Mutating a minibinder against a thiamine pyrophosphate-dependent enzyme

The surface this binder covers is a mostly helical patch, rich in alanine and leucine, on a thiamine pyrophosphate-dependent enzyme from Streptosporangiales. The binder has 68 residues and four helices. All structures and binding effects here are computed, not measured, and may be mistaken.

The target sequence: MTPQPMTPQPMTPQPTIPPTTTPVMNSTEALEALIKCSGHQPVVFTTGYTCRRAYALHDAPNHFYMTGSMGLAGAIGTGLALADPATPVLVVDGDGSLLMNPANSLLATAYDVHNLHHVVLDNGRNESTGGQPTVAAGVRFPHLASGLGYRDARTVNDVHELAGRLGELTRDGGRGPTFTHCPVTDAGAHPGERVDIPLPEISQRLADWLAQHRRGRV

The starting binder: SLLEEFKKFLKKSKNSTEAAKKFAEYLKKEAKKKAKDDDDEAAALEAMLKTQIGGILAGIRLVLDPNN

This is the structural model for those sequences.
């Protein structure tokens, strides 16, 4: 009597993002969704190609381009959010910036900065250093963010999911601090342009915009 | 709230730079209080404040500084 072969069952679990999956959303499409959302709240774009692409796609007075200093986009965004709790603040970062300074997240979570919404564009490279690979492929970003104390951490995989997420966080009053992981490819992405606006002017126009925005709510 | 504390330092200071220094010291004290029974968390938060406080204060001043 020959034993029947057992049907193998898939073993649990693999990492939630397999290393061979190519993102369907590129960096330009993600930034376009963020820019469409930005007419009603400040957006801080991290240094490098993130801010250069955002600038080239559409500039506005409520966009803050973090030129020069890697890792400070979150700090500026945290300060904005603390000072005006009624206004959602978007911070757009790369995976390289997050992995170099994960302790930045402790300020947002330790002080329960409910109007701070962190968006990480994950292309697996550090664009501020010329595109050097990061260890992002092995990182389960929503789990990392939850361990750091973010209230709501999730991955969005296409532009429709991203746009819906941004609407929840901004128009619908989503309570943060939140974390949104956006796997992106740079294939076909806009090359970006140098941000020609001096940092003092970037700062002053955002300050003016915030003053007008706050008076409109009083 | 942290907003109300910063406003107090602005009123007591001759300029926003002095207010920012006083607020940075306030945040360091609050970090120690929040992590009183967890020395590793207190050390991590203090280290973060040392590297990031300038950016946080820059963001606060963009909202609260009336200088256009």
């Amino acid at each position: 009597m020959t034993p029947q072969p057992m049907t193998p069952q898939p073993m649990t679990p693999q990492p939630t993002i397999p290393p061979t999956t190519t993102p369907v959303m590129n960096s330009t499409e993600a930034l376009e969704a963020l820019i469409k959302c930005s007419g009603h709240q400040p957006v801080v774009f991290t240094t490098g190609y993130t801010c250069r692409r955002a600038y080239a796609l559409h500039d506005a007075p409520n966009h803050f381009y973090m030129t020069g200093s890697m890792g400070l986009a979150g700090a500026i965004g945290t300060g904005l959010a603390l000072a005006d709790p009624a206004t959602p603040v978007l911070v757009v970062d790369g995976d390289g910036s997050l992995l170099m300074n994960p302790a930045n997240s402790l300020l947002a979570t330790a002080y329960d900065v409910h109007n701070l919404h962190h968006v990480v564009l994950d292309n697996g490279r550090n664009e501020s250093t010329g595109g050097q690979p990061t260890v992002a492929a092995g990182v389960r970003f929503p789990h990392l963010a939850s361990g750091l104390g973010y209230r709501d951490a999730r991955t969005v995989n296409d532009v429709h999911e991203l746009a819906g997420r941004l609407g929840e966080l901004t128009r619908d009053g989503g309570r943060g601090p939140t974390f949104t992981h956006c796997p992106v490819t740079d294939a076909g992405a806009h090359p970006g342009e140098r941000v020609d606006i001096p940092l003092p002017e970037i700062s002053q126009r955002l300050a003016d915009w915030l003053a007008q925005h706050r008076r409109g709510r009083v | 709230s942290l907003l109300e504390e910063f406003k107090k330092f602005l009123k007591k200071s001759k300029n926003s730079t002095e207010a920012a220094k006083k607020f940075a010291e306030y945040l360091k004290k609050e970090a120690k209080k929040k992590a009183k029974d967890d020395d590793d968390e207190a050390a991590a938060l203090e280290a973060m404040l040392k590297t990031q406080i300038g950016g946080i204060l820059a963001g606060i001043r963009l909202v609260l500084d009336p200088n256009n």

Each design mutates the running best, which at first is the starting binder. Mutations always refer to binder residues.

1. What does M48W+I56Y do to the starting binder? Computed binding goes down. M48 in helix 3 lies against target A103, N104 and L107, and I56 in helix 4 meets target A75 and L107. The mutant cannot be placed reliably, so its contacts are unknown, but two aromatic rings may be too much bulk around L107.

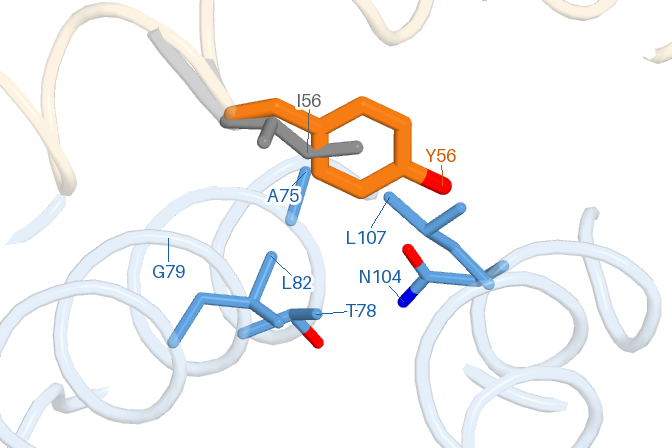
I56Y near target A75, N104 and L107, with the old side chain gray, the new one orange and target residues blue. In every panel, a dashed line is a polar contact in that particular model; the text counts only contacts that most of the models share.

2. How does I56W+G59Y, both in helix 4, fare? The predicted effect is strongly negative. Binder G59 only grazes target I76, G79 and L80, which could mean either an empty pocket or a very close approach of the helix. No trustworthy pose emerges; crowding by either new ring is a plausible cause.

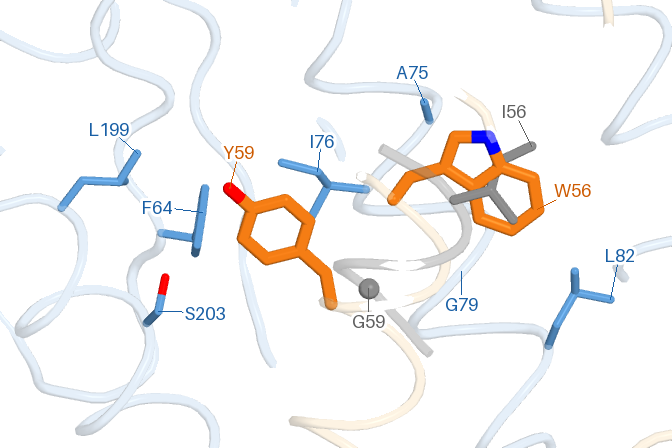
I56W+G59Y laid onto the earlier design's pose, near target F64, A75, I76 and G79.

3. And L2S+I56F? Computed binding falls. Serine removes most of the helix 1 leucine that rests on target L82 and Y111, while phenylalanine puts a rigid ring where isoleucine meets target A75 and L107. The new arrangement is uncertain, and either change could be responsible.

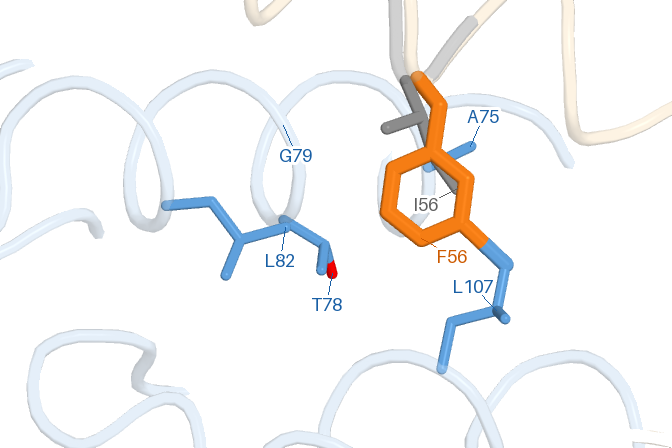
I56F beside target A75, G79 and L107.

4. What comes of G55M+I56H? Computed binding drops sharply, and no dependable complex is predicted. Binder G55 just brushes target A75 and I76, so methionine may find little room there. Histidine also brings polar atoms to the nonpolar spot that binder I56 occupies.

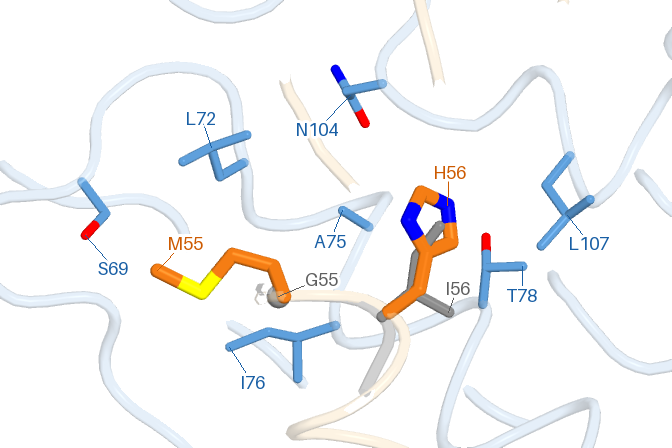
G55M+I56H among target L72, A75, I76 and L107.

5. Which way does L3W+L45V move computed binding? It goes down. In helix 1, tryptophan extends the contact of L3 with target A83 to L82 and P85. In helix 3, the shorter valine loses the hold of L45 on target L106 and L107, and binder Q52 also leaves target A75. These losses may outweigh the wider contact.

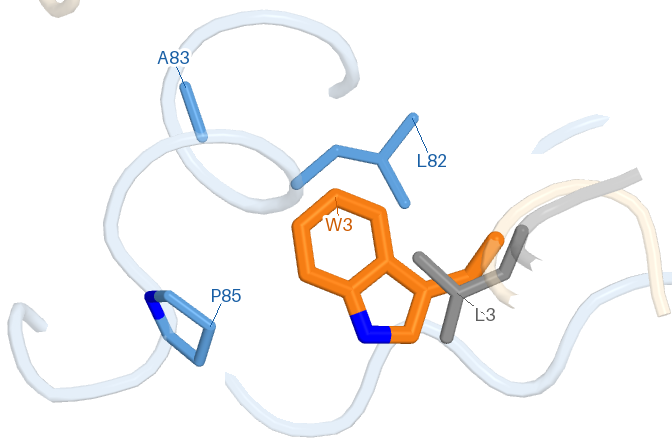
L3W by target L82, A83 and P85, with the old binder laid onto the new pose.

6. What happens with L49I+Q52N? Computed binding goes up, and this becomes the running best. Q52, in a binder loop, rests on target A75 and L107. The shorter asparagine keeps A75, meets target N104, and hydrogen-bonds to target N101 and the backbone of A103. Binder I49 touches target L107 more lightly than leucine does, and binder I60 loses target A83. The new hydrogen bonds are a likely benefit, though neither mutation is tested alone.

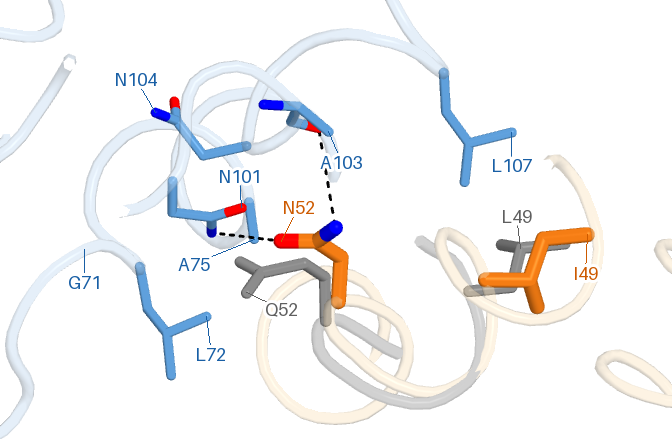
L49I+Q52N near target A75, N101, A103, N104 and L107.

7. What is the effect of K7E+F23I? It is predicted to be positive, and both mutations are carried forward. Neither position, in helices 1 and 2 respectively, has a stable target contact before or after. Elsewhere, binder F6 gains target L82, and binder L27 gains packing and a backbone hydrogen bond with target Y111, while contacts of binder L2, I56 and L62 with target Y111, T78 and L80 lapse. The helices may settle differently, but no direct contact explains the gain.

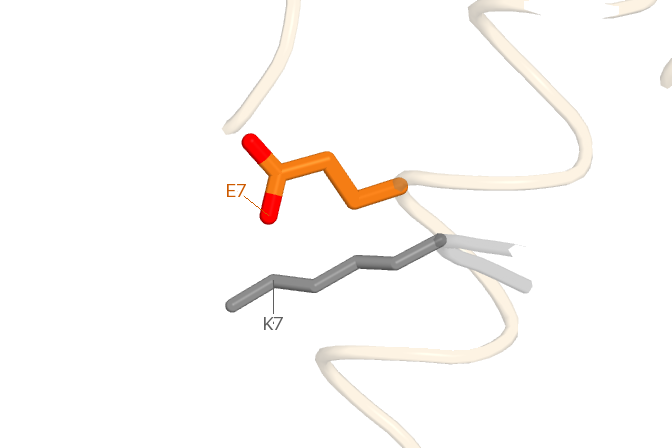
K7E, with no target residue close enough to be drawn.

8. How does helix 4 take I60V+L64Y? Computed binding declines. Valine keeps the contact of I60 with target G79 but no longer reaches A83, and tyrosine gives up the contact of L64 with that same alanine. Binder L3 leaves it too, and binder L27 parts from target Y111. New contacts, including binder L10 on A83, apparently do not compensate.

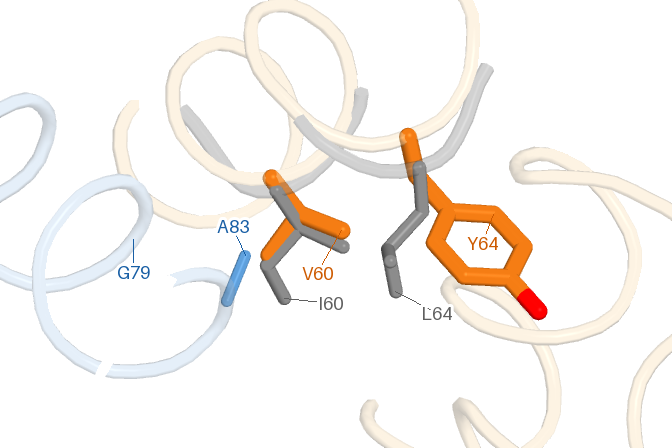
I60V+L64Y facing target G79 and A83.

9. What about L2K+L3I in helix 1? Computed binding rises, giving a new running best. L2 by now hardly reaches target L82, whereas lysine lies against it, presumably using the hydrocarbon part of its side chain. Isoleucine keeps target A83 and adds P85. Both positions gain packing, so either may contribute.

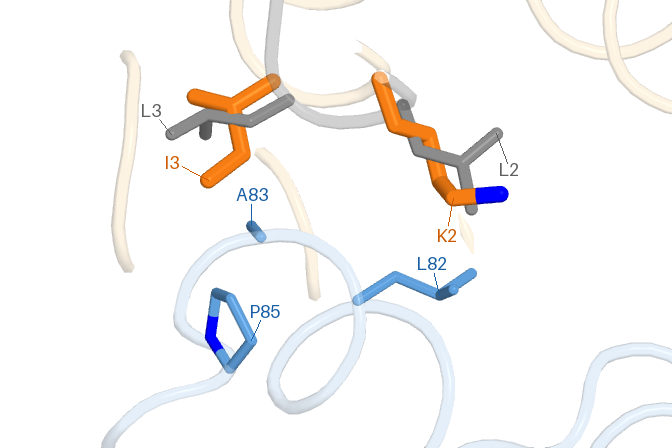
L2K+L3I alongside target L82, A83 and P85.

10. Where does R61K+L64W lead? To a large fall in computed binding. Position 61 of helix 4 has no lasting target contact as either residue. Tryptophan stays on target A83, as L64 does, and adds a hydrogen bond to its backbone. Binder L62 gains target L206, while binder P66 loses its backbone hydrogen bond to target Q204. These contacts do not readily explain so large a loss.

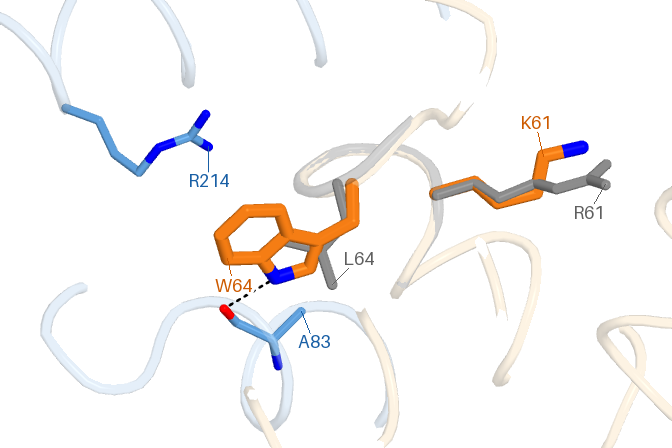
R61K+L64W with target A83 and R214.

11. What follows from K34W+G59F? The predicted effect is heavily negative. K34 in helix 2 lies against target A110 and Y111 and hydrogen-bonds to the backbone of A110, a role that suits a long, flexible donor. Phenylalanine puts a ring where binder G59 skims target I76, G79 and L80. With no reliable pose, a lost bond and a clash are both only possibilities.

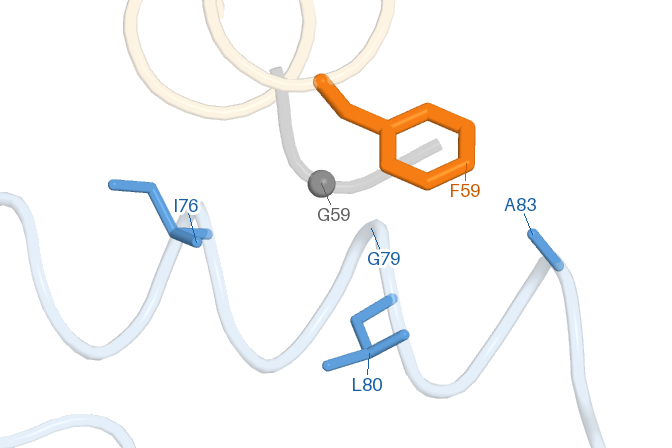
G59F laid onto the earlier design's pose, by target I76, G79, L80 and A83.

12. How does K2L+N52S compare with the running best? Computed binding is lower. Position 2 touches target L82 as either residue. Serine hydrogen-bonds to target N104, but gives up asparagine's bond to target N101 and its packing on A75 and L107, which suggests that it is too short. The backbone bond from binder P66 to target Q204 also goes.

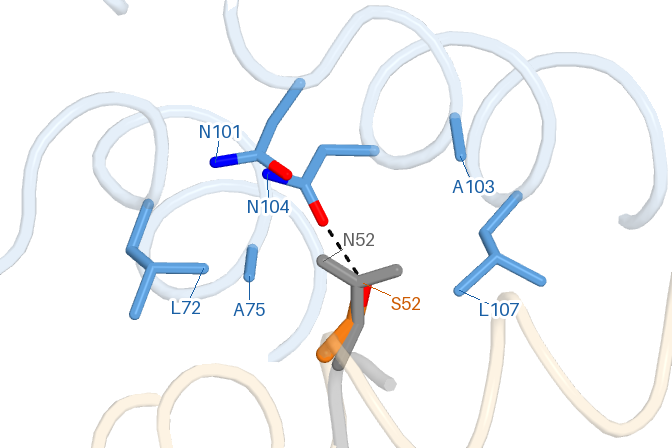
N52S amid target A75, N101, N104 and L107.

13. What does I3T+G59A bring? A steep drop in computed binding. Threonine trades the packing of I3 on target A83 and P85 for a hydrogen bond to the A83 backbone. Alanine presses on target I76, G79 and L80, which glycine only grazes; binder V63 loses target D84, and binder P66 gains target A207. Even a methyl group may shift helix 4, though the lost nonpolar packing at position 3 could matter as much.

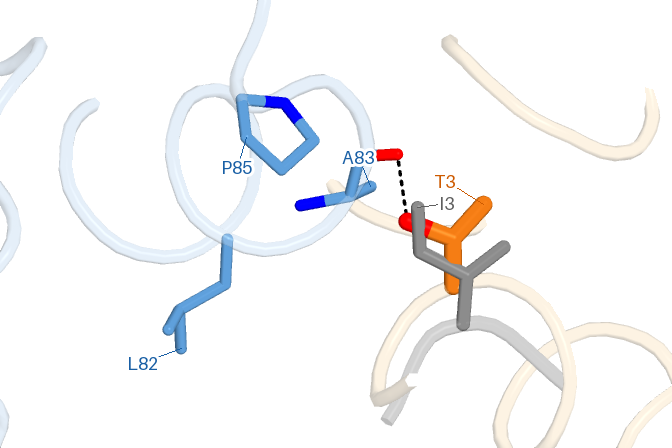
I3T next to target L82, A83 and P85.

14. How does L62W+N67T turn out? Computed binding goes far down. L62 in helix 4 sits on target F64 and S203, and tryptophan adds target I76, L80 and L206. In the binder's closing loop, threonine loses the faint touch of N67 on target Q204. Target L107 also swaps binder N52 for I56. The contacts leave the loss unexplained, although the large ring may fit only with strain.

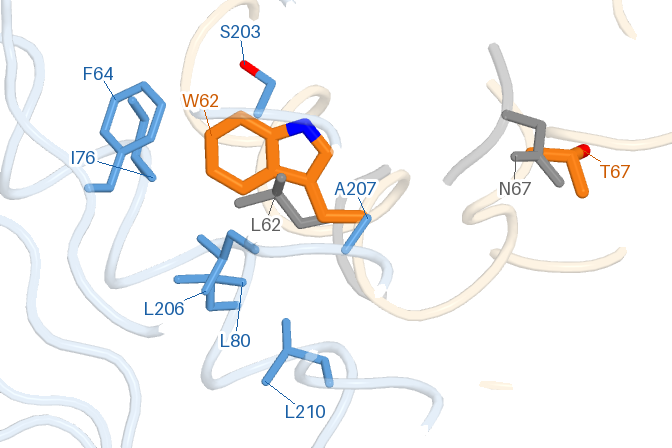
L62W+N67T with target F64, I76, L80, S203 and L206.

15. And G59F+I60L, side by side in helix 4? The predicted effect is large and negative, and the binder's placement becomes uncertain. Leucine changes the branching of I60, which covers target G79 and A83. Phenylalanine may hold the helix away from the target, an inference consistent with the other replacements of binder G59.

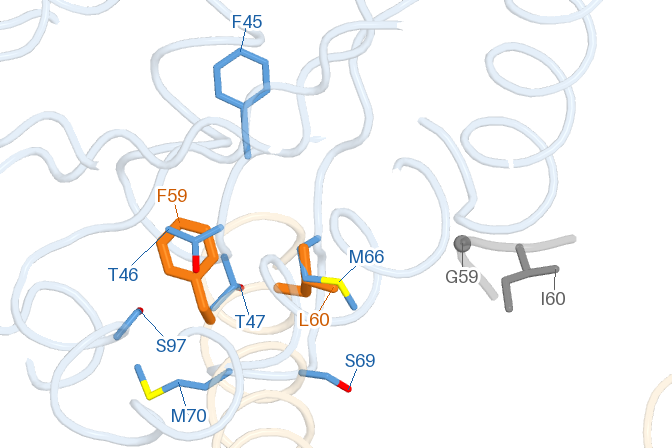
G59F+I60L laid onto the earlier design's pose, with target F45, T46, M66 and M70.

16. What results from N52Q+L62Q? Computed binding plunges, leaving no credible pose. Lengthening binder N52 may disturb its hydrogen bond to target N101, and L62Q puts a polar amide where leucine meets target F64 and S203. The starting binder docks with Q52, which casts suspicion on L62Q without isolating it.

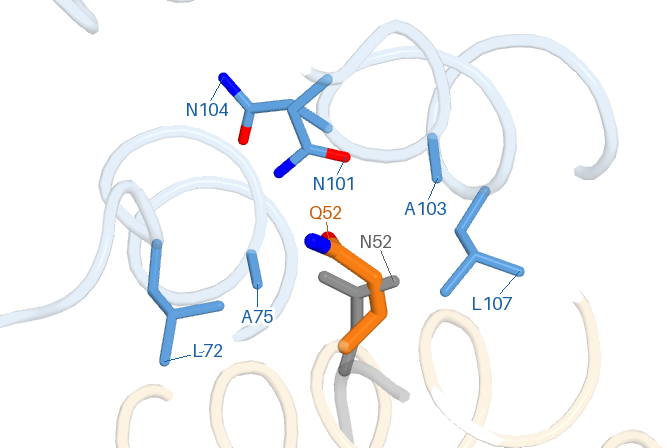
N52Q close to target A75, N101, N104 and L107.

17. What do I3V+M48A do together? Computed binding goes up, and both are kept. Valine holds target A83 and P85 just as isoleucine does. Alanine keeps methionine's contacts with target A103 and L107 but leaves L106, which binder L45 picks up. Binder K2 loses target L82, and the hydrogen bonds from binder K34 and P66 to target A110 and Q204 disappear. Smaller side chains may seat the helices more comfortably, though the contacts alone do not show why.

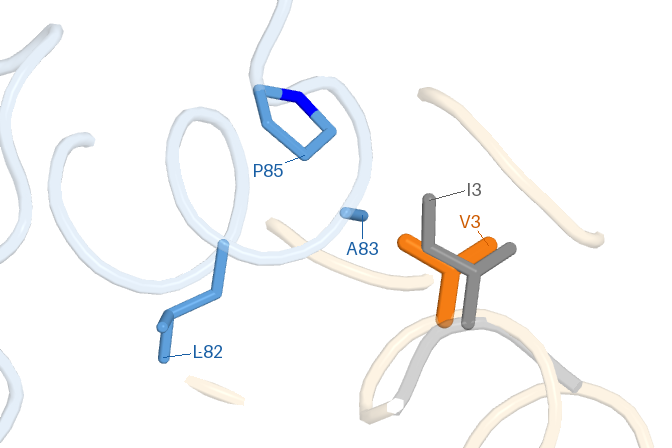
I3V against target L82, A83 and P85.

Design 17 is the best overall, with computed binding far above the start and a confidently predicted interface. Relative to the starting binder it carries L2K+L3V+K7E+F23I+M48A+L49I+Q52N.

Its sequence: SKVEEFEKFLKKSKNSTEAAKKIAEYLKKEAKKKAKDDDDEAAALEAAIKTNIGGILAGIRLVLDPNN

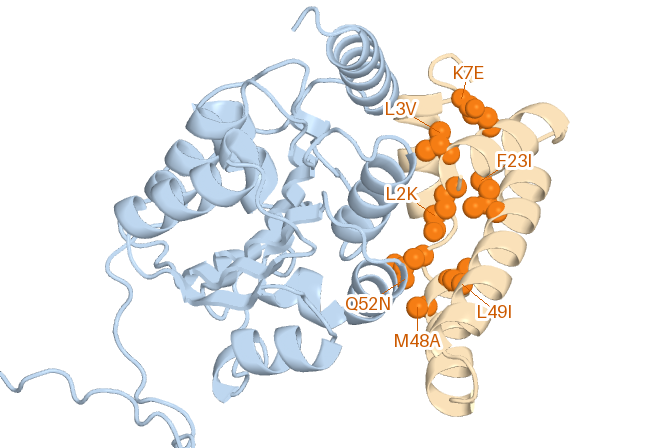
The whole final complex, with the target pale blue, the binder pale orange and side chains that differ from the start as orange spheres.

For this target, the predictions favor mostly compact, nonpolar side chains. In binder helix 4, I56, I60, V63 and L64 cover the target stretch from A75 to A83, with glycine at 55 and 59, while L62 meets target F64 and S203. In helix 3, L45, A48 and I49 cover target A103, L106, L107 and A110. In helix 1, valine or isoleucine at position 3 suits target A83 and P85, and F6 rests on target L82. Helix 2 adds L27 and E30 on target Y111 and K34 on target A110. The favored polar contacts are asparagine at binder position 52, bonding to target N101, and backbone hydrogen bonds from binder L27 and V63 to target Y111 and R214.

The predictions disfavor designs with any tested side chain at binder position 59, rings at 48, 56, 62 or 64, tryptophan or threonine at 3, serine at 52, or glutamine at 62. Because the mutations come in pairs, each of these preferences is an inference. Across the designs, enlarging a side chain to touch more of this surface does not raise computed binding, and the predictions lean toward modest side chains that fit closely.